# Redesigning a minibinder against PA3287

The target is the putative ankyrin repeat protein PA3287 from Pseudomonas aeruginosa.

Target sequence: MTDSPRPELDMETQEFVHQLFDLARQGNSQRLEQLLQQGLPPNLRNHKGDSLLMLASYHGHADTVRLLLAYKADPDLRNLAGQTPLAGAAFKGDLAMVELLLAGGADVEGASADGKTALMMAAMFNQAEVAASLLAHGARRDAQDAAGLTPLAAARMMNAEATVALLSRPH

Starting binder: MKKLAKEIVKEFKEEFDENDDDDLSVFRVASEYFSFIKKEIKKLMDSEYGFDDKEAEELHKEAAKEFKKEYGL

Here is the predicted structure of the unmutated complex.
């Protein structure tokens, strides 16, 4: 009758999972690779729904992102806010990460539940190099979010002068 | 216009800021700002004050400045 799992075992599992996501946040590719080789599922999500790939990409850890993609991490896996890793990289203005995620198969048109694409995020936050790269990869310039906003309208609302200039050009 | 923009962003922070330690927090709330600011400005356009399109555009720009300042953007 005493073979029931102890609460400390559940706490040890919670601590392991927390440490695991910290490895992604820190870009500790060596430890993550060991765990992936031992069968760690690559698409685990934490309590906010963030994947290992989301945390590694948001923090700019290119080697860790390459590792996770090699182990079949889903580049379009959304957090609980409905956001994609590509949108996070676009928000940060991390051009190298945007291109790495796209090369890894991320959907350039991946949108949150409210319809915001990576191009919308780049436009809002004045990330003109990222916006240009997304357009070159086929992002729809005129896509509307759930409220009917285009990337240009959102850039104007945020006073994002470089992306307003980019998105106002004849095309 | 700057004072009103500060009040609107203060209200946004009170409604949407979380108390937990979250390194992606600003990314998570970025989309909520659009819905919030559009709603607040529509109230002003529909009110006795009767904000016109130019006043609404100016307030959008001032609120965006204040939002970026408050969130370190």
């Amino acid at each position: 009758m005493t073979d029931s799992p102890r609460p400390e075992l559940d706490m040890e599992t919670q601590e392991f999972v927390h440490q695991l996501f910290d490895l992604a946040r820190q870009g500790n590719s060596q430890r993550l690779e060991q765990l992936l080789q031992q069968g760690l599922p690559p698409n685990l999500r934490n309590h906010k729904g963030d994947s290992l790939l989301m945390l590694a990409s948001y923090h700019g850890h290119a080697d860790t992102v390459r590792l996770l993609l090699a182990y079949k991490a889903d580049p379009d896996l959304r957090n609980l806010a409905g956001q994609t890793p590509l949108a996070g990289a676009a928000f940060k203005g991390d051009l190298a990460m945007v291109e790495l995620l796209l090369a890894g198969g991320a959907d350039v048109e991946g949108a949150s539940a409210d319809g915001k694409t990576a191009l919308m995020m780049a436009a809002m936050f004045n990330q003109a190099e990222v916006a240009a790269s997304l357009l070159a990869h086929g992002a729809r310039r005129d896509a509307q979010d759930a409220a009917g906003l285009t990337p240009l309208a959102a850039a104007r609302m945020m006073n994002a002068e470089a992306t307003v200039a980019l998105l106002s050009r004849p095309h | 216009m700057k004072k009103l923009a500060k009040e609107i962003v203060k209200e946004f922070k009170e409604e949407f800021d979380e108390n937990d330690d979250d390194d992606l927090s600003v990314f998570r709330v970025a989309s909520e700002y659009f819905s919030f600011i559009k709603k607040e400005i529509k109230k002003l356009m529909d009110s006795e004050y009767g904000f016109d399109d130019k006043e609404a555009e100016e307030l959008h720009k001032e609120a965006a400045k204040e939002f970026k300042k408050e969130y370190g953007l």

All structures and binding outcomes here are computed predictions, and none has been measured.

## Candidate 1: D23W+S31K+K38W

In the starting binder, our first reference, loop residue D23 forms a salt bridge with target R25 and a hydrogen bond with target H59. On helix 2, S31 rests against target K116, and K38 grazes target A147 and L149.

The calculation strongly disfavors this candidate. No reliable pose emerges, so the mutations cannot be judged separately.

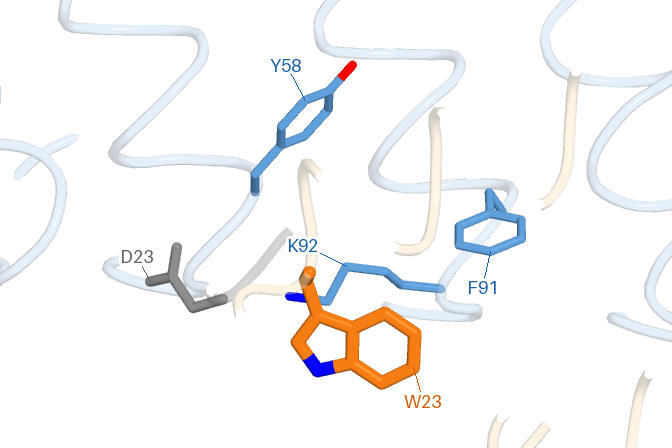
D23W near target Y58, F91 and K92, with the old binder overlaid on the new pose (old side chain gray, new orange, target residues blue). Dashes in these pictures mark polar contacts in a single prediction; the discussion ignores those that don't recur across predictions.

## Candidate 2: S31H+A64M+F67L

S31, beside target K116, changes along with two helix 3 residues: A64, which touches target M158, and F67, which touches target F125 and M158.

This is expected to be a much weaker binder. Its placement is uncertain, leaving no contacts to interpret.

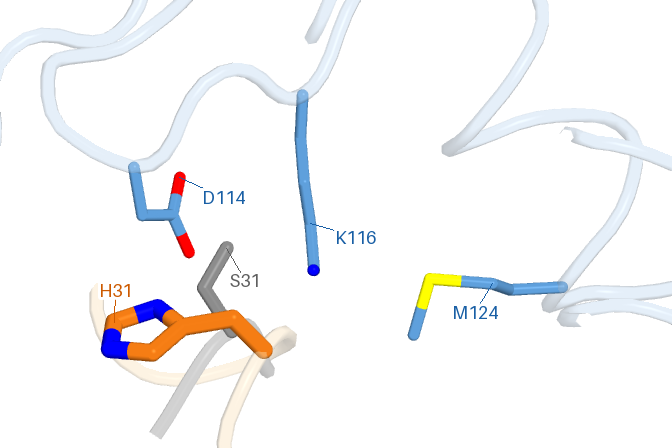
S31H near target D114, K116 and M124.

## Candidate 3: H60A

H60, on helix 3, lies against target M157.

Predicted binding is essentially unchanged, and the reference stays. Alanine still reaches that methionine, suggesting the histidine ring is dispensable.

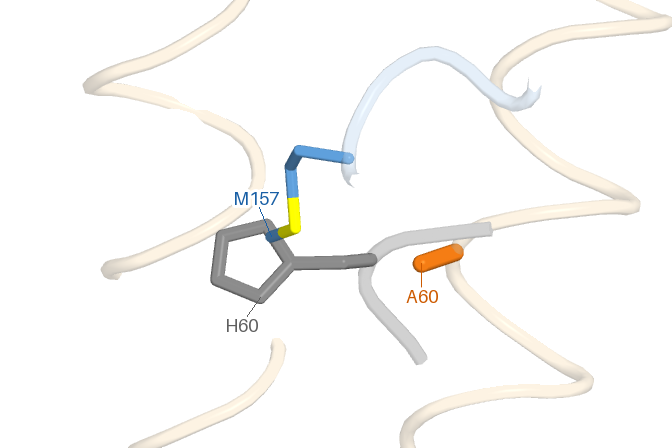
H60A beside target M157.

## Candidate 4: A30I+H60Y+K68W

A30, on helix 2, meets target F125, and H60 meets target M157. K68, on helix 3, leans on target M158 and hydrogen-bonds to its backbone.

The trio underperforms badly in silico, with no dependable pose. The added bulk may not fit.

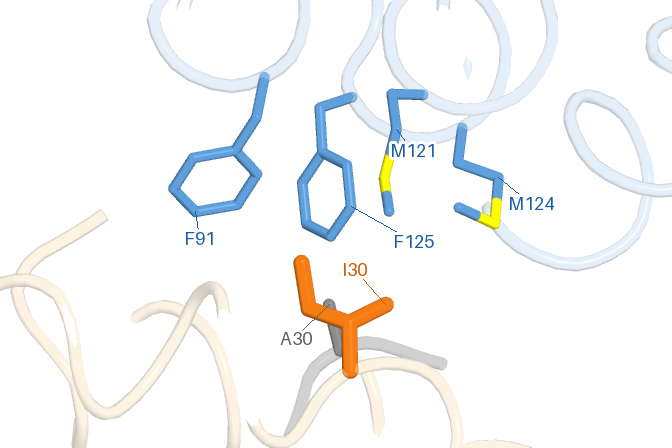
A30I near target F91, M121, M124 and F125.

## Candidate 5: D23Y

Here only the aspartate facing target R25 and H59 changes.

Weaker binding is expected. Tyrosine touches both and hydrogen-bonds to target D22 and R25, but cannot form the salt bridge. The missing negative charge probably matters.

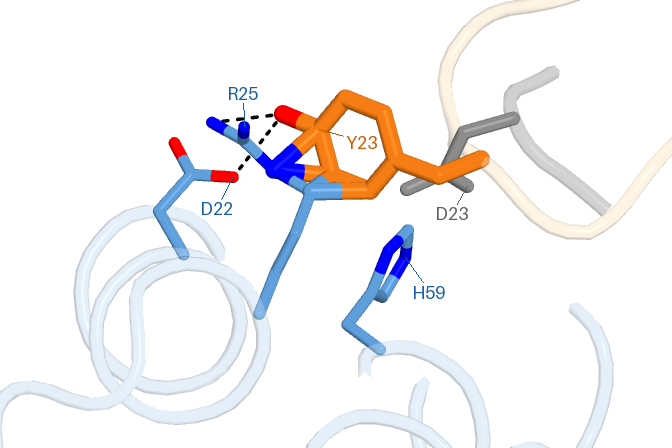
D23Y with target D22, R25 and H59.

## Candidate 6: F27H+K38S+H60L

F27, on helix 2, nestles among target M54, Y58, Q83, A87, G88, F91 and M121. K38 skims target A147 and L149, while H60 contacts target M157.

The calculation disfavors the combination. H27 covers less of its patch, S38 and L60 only brush target M157, and the binder's acidic loop loses its salt bridges to target K48. Any of these could contribute.

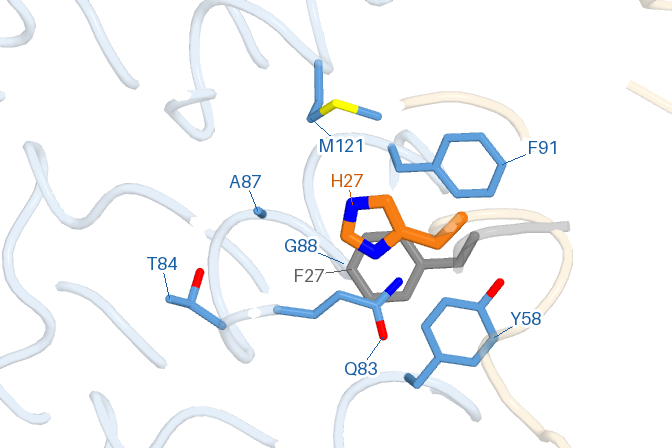
F27H among target Y58, Q83, F91 and M121.

## Candidate 7: F34Q

F34, on helix 2, occupies a largely hydrophobic pocket of target K116, M124, L149, A154, M157 and M158.

Glutamine outperforms it by a wide margin in silico, giving a new reference. Q34 keeps most of the packing and hydrogen-bonds to target K116 and the target A154 backbone. Those bonds, a slimmer shape, or both may explain the gain.

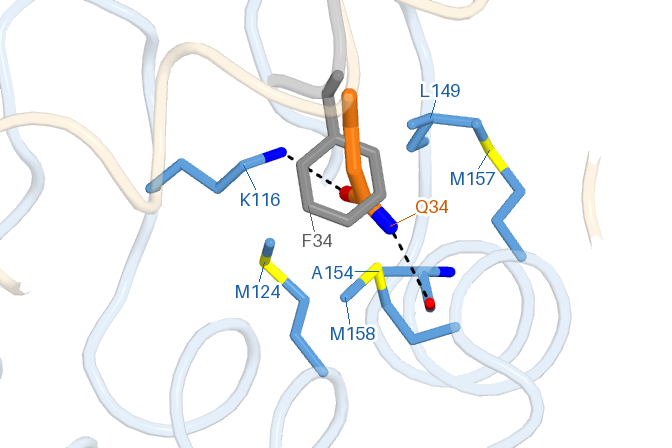
F34Q among target K116, M124, A154 and M158.

## Candidate 8: F27Q+Q34L+K38H

F27 fills the patch around target Y58 and F91, and Q34 bonds to target K116 and A154. K38 now touches target M157 and bonds to the target A147 backbone.

This is expected to be a stronger binder, and all three mutations carry forward. Q27 touches only target F91, L34 fills its pocket, and H38 lies on target L149 and M157. The hydrogen bonds of Q34 therefore seem unnecessary, though no single mutation can take the credit.

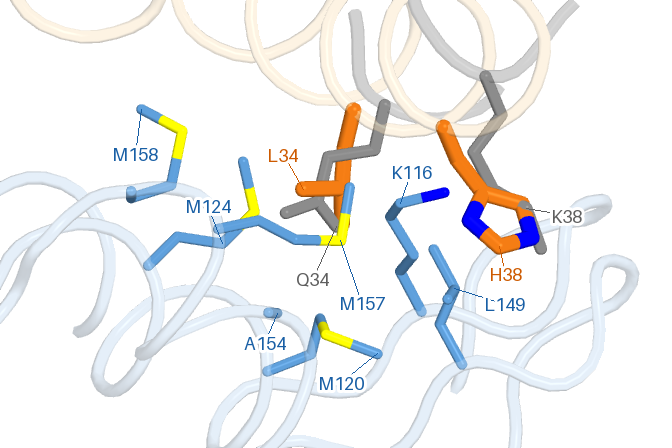
Q34L+K38H near target K116, M124, L149 and M157.

## Candidate 9: A30F+H60A+L73T

A30 touches target F125, H60 touches target M157, and the terminal L73 covers target F91 and F125.

The candidate underperforms in silico. F30 spreads across target F91, M124, F125 and M158, while T73 makes no lasting contact. Since H60A was neutral earlier, crowding at binder position 30 or lost packing at 73 is the likelier cause.

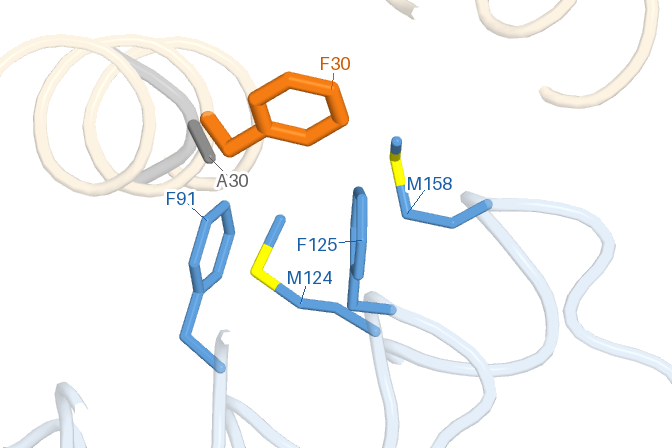
A30F against target F91, M124, F125 and M158.

## Candidate 10: D20W+D23L+L73W

Loop residues D20 and D23 pair with target K48 and R25, respectively. L73 rests on target F91 and F125.

Far weaker binding is predicted, without a trustworthy pose. Removing both charges is a plausible cause.

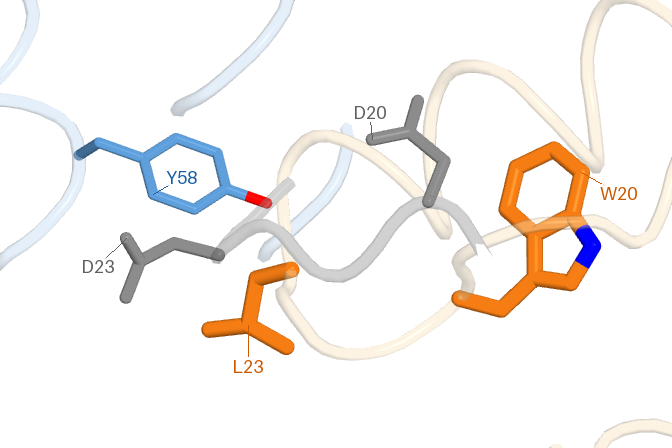
D20W+D23L with target Y58, the old binder overlaid on the new pose.

## Candidate 11: L24I+V26M+H38V

Along helix 2, L24 contacts target M54, Y58 and Q83, V26 contacts target F91, and H38 contacts target L149 and M157.

This set is heavily disfavored by the calculation. Each replacement keeps the same partners, so local contacts do not explain the drop, although binder D23 loses its bond to target H59.

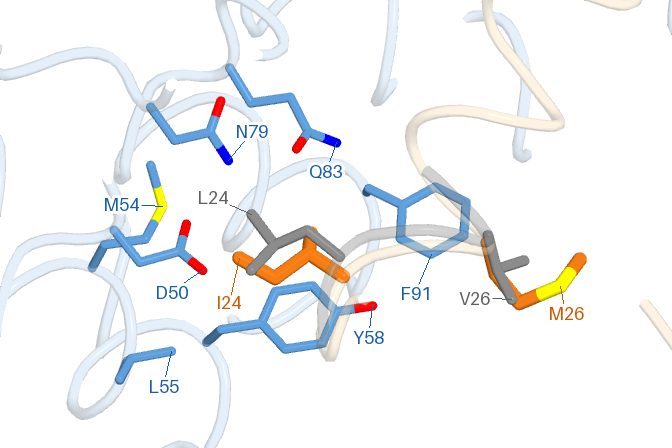
L24I+V26M near target M54, Y58, Q83 and F91.

## Candidate 12: I37Q

I37, on helix 2, only just reaches target M157.

The mutant is expected to be a weaker binder. Glutamine bonds to that methionine's backbone, but binder Y33 loses contact with target M158. A peripheral hydrogen bond may not repay the lost packing.

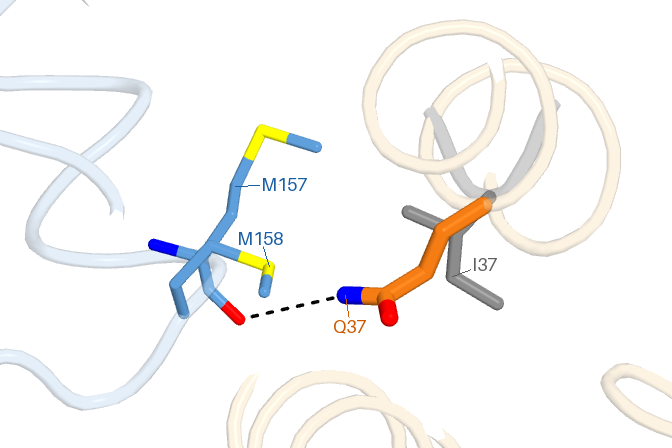
I37Q beside target M157 and M158.

## Candidate 13: D23Q

D23 pairs with target R25, bonds to target H59 and touches target L55.

Glutamine underperforms severely in silico. It contacts target Y58 instead of those partners. As with tyrosine, a neutral side chain seems unable to replace the carboxylate.

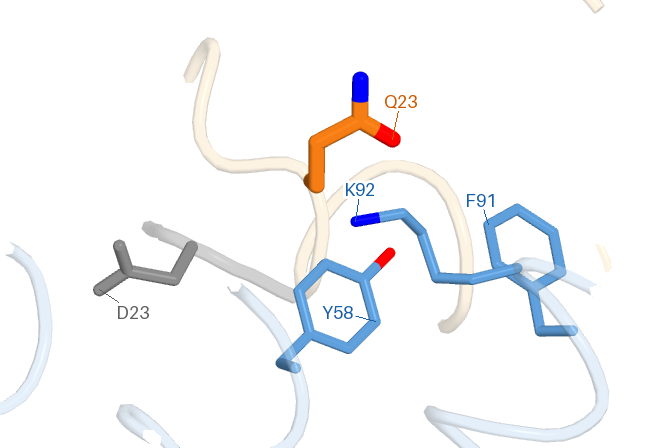
D23Q near target Y58, F91 and K92, the old binder overlaid on the new pose.

## Candidate 14: L24F+Q27F+S31G

L24 sits against target M54, Y58 and Q83, Q27 against target F91, and S31 against target K116.

The calculation shows no real preference, so the reference stands. F24 reaches target D50 and L55, F27 regains broad packing, and G31 scarcely meets the target. Gains and losses may cancel.

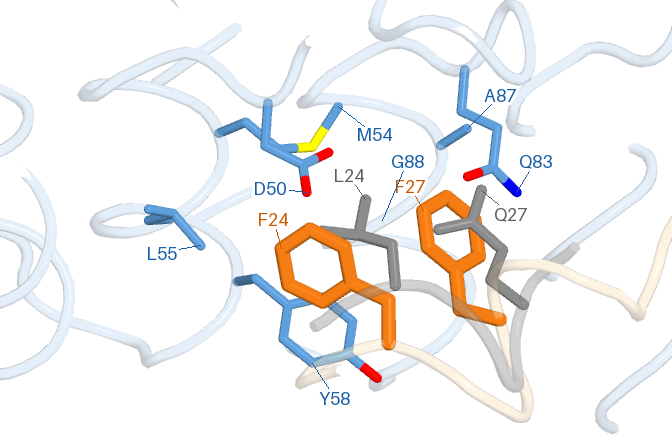
L24F+Q27F near target M54, L55, Y58 and Q83.

## Candidate 15: L34F

L34 sits in the pocket bounded by target K116, M124 and M158, and this mutation restores the original ring.

A much weaker binder is expected. Phenylalanine touches the same residues, but binder F67 loses target M158, and binder L73 loses target F91 and F125. Together with F34Q, this suggests the ring is too bulky here.

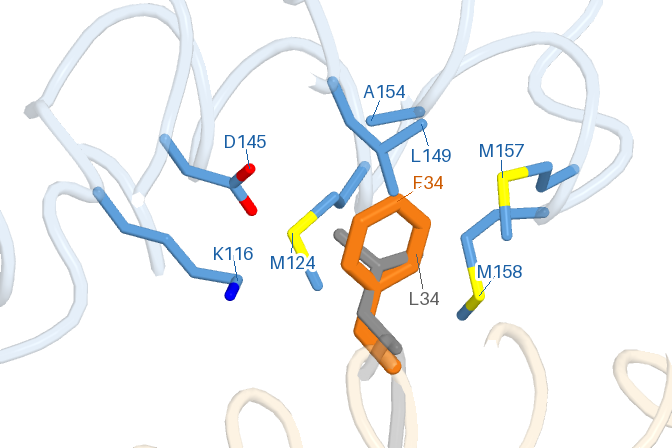
L34F among target K116, M124, L149 and M158.

## Candidate 16: L24Y+Q27V+L34I

L24 contacts target M54, Y58 and Q83, Q27 contacts target F91, and L34 occupies the methionine-rich pocket.

The calculation slightly favors this candidate, which becomes the reference. Y24 adds a hydrogen bond to the target M54 backbone, V27 reaches target Y58, Q83 and F91, and I34 keeps the pocket contacts except target L149. Any of the three could supply the small gain.

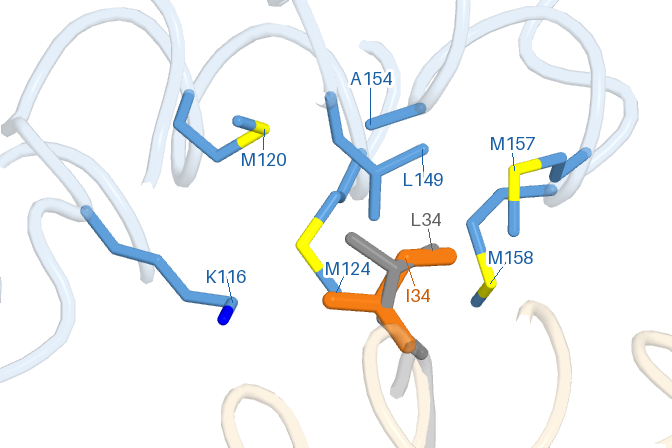
L34I among target K116, M124, A154 and M158.

## Candidate 17: E15K+Y24F+H60Y

E15, on helix 1, has no persistent target contact. Y24 bonds to the target M54 backbone, and H60 touches target M157.

In silico, the candidate underperforms. K15 stays clear of the target and Y60 keeps its partner. F24 still packs but loses the bond to target M54, hinting that the hydroxyl helps.

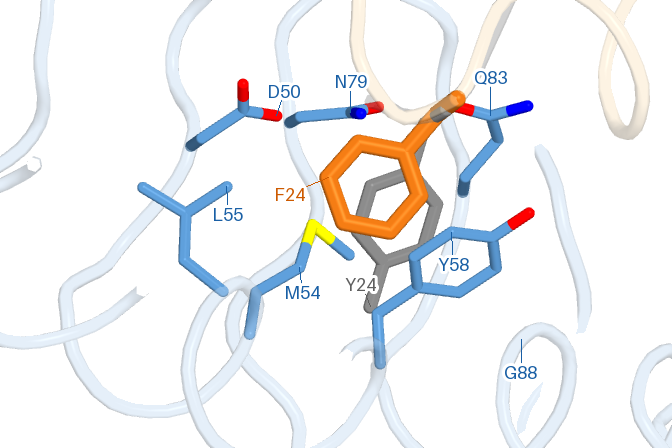
Y24F near target D50, M54, L55 and Y58.

## Candidate 18: H38Y

H38 lies across target L149 and M157.

Predicted binding stays about level, so histidine is retained. Tyrosine covers the same pair, and either ring appears adequate.

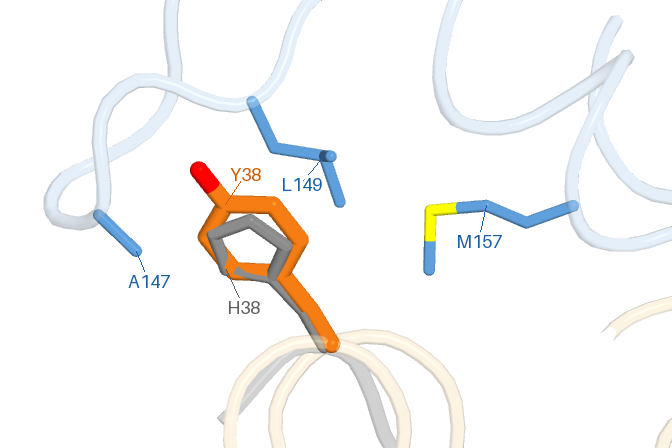
H38Y beside target A147, L149 and M157.

## Candidate 19: V27F+H38L+H60Y

V27 touches target Y58, Q83 and F91. Both histidines meet target M157, and H38 also meets target L149.

The calculation sharply disfavors these mutations. L38 and Y60 keep their partners and F27 packs more widely, but binder D23 trades target R25 for target K92. The loop may be displaced, though F27 was tolerated in candidate 14 and cannot be blamed alone.

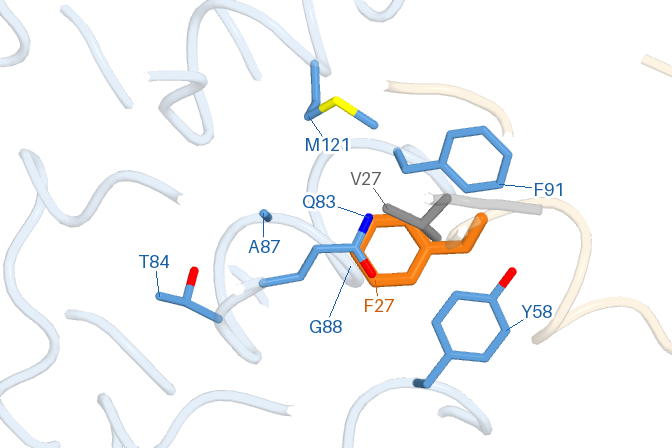
V27F among target Y58, Q83, F91 and M121.

## The final design and what the predictions favor

The best design is candidate 16, which carries L24Y+F27V+F34I+K38H relative to the start and is expected to be a much stronger binder.

Final binder: MKKLAKEIVKEFKEEFDENDDDDYSVVRVASEYISFIHKEIKKLMDSEYGFDDKEAEELHKEAAKEFKKEYGL

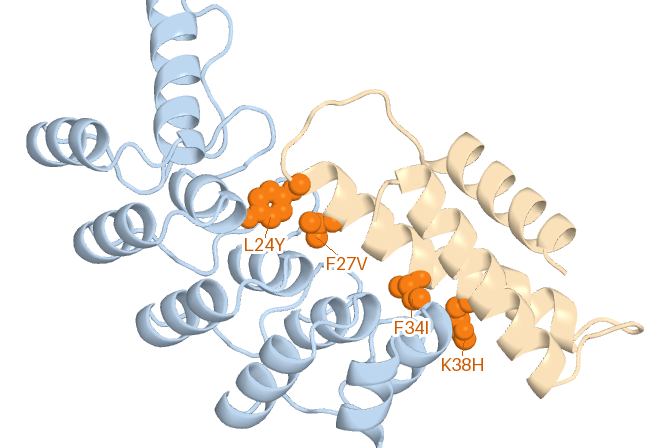
The final complex, with the target pale blue, the binder pale orange and the mutated side chains as orange spheres.

The clearest preferences come from single mutations. At binder position 23, the predictions favor aspartate facing target R25 and H59. At binder position 34, in the pocket around target M124, M157 and M158, they favor a medium-sized side chain: glutamine and leucine each beat phenylalanine, and isoleucine appears compatible.

Less certainly, they favor binder Y24 bonding to the target M54 backbone, a compact residue at 27 beside target F91, and histidine or tyrosine at 38 over target L149 and M157. Binder A30, F67, K68 and L73 pack around target F125 and M158, and every combination that changes them is disfavored.

The calculations argue against neutralizing binder D23, placing phenylalanine at 34 or glutamine at 37, and assuming that more contacts mean a better fit.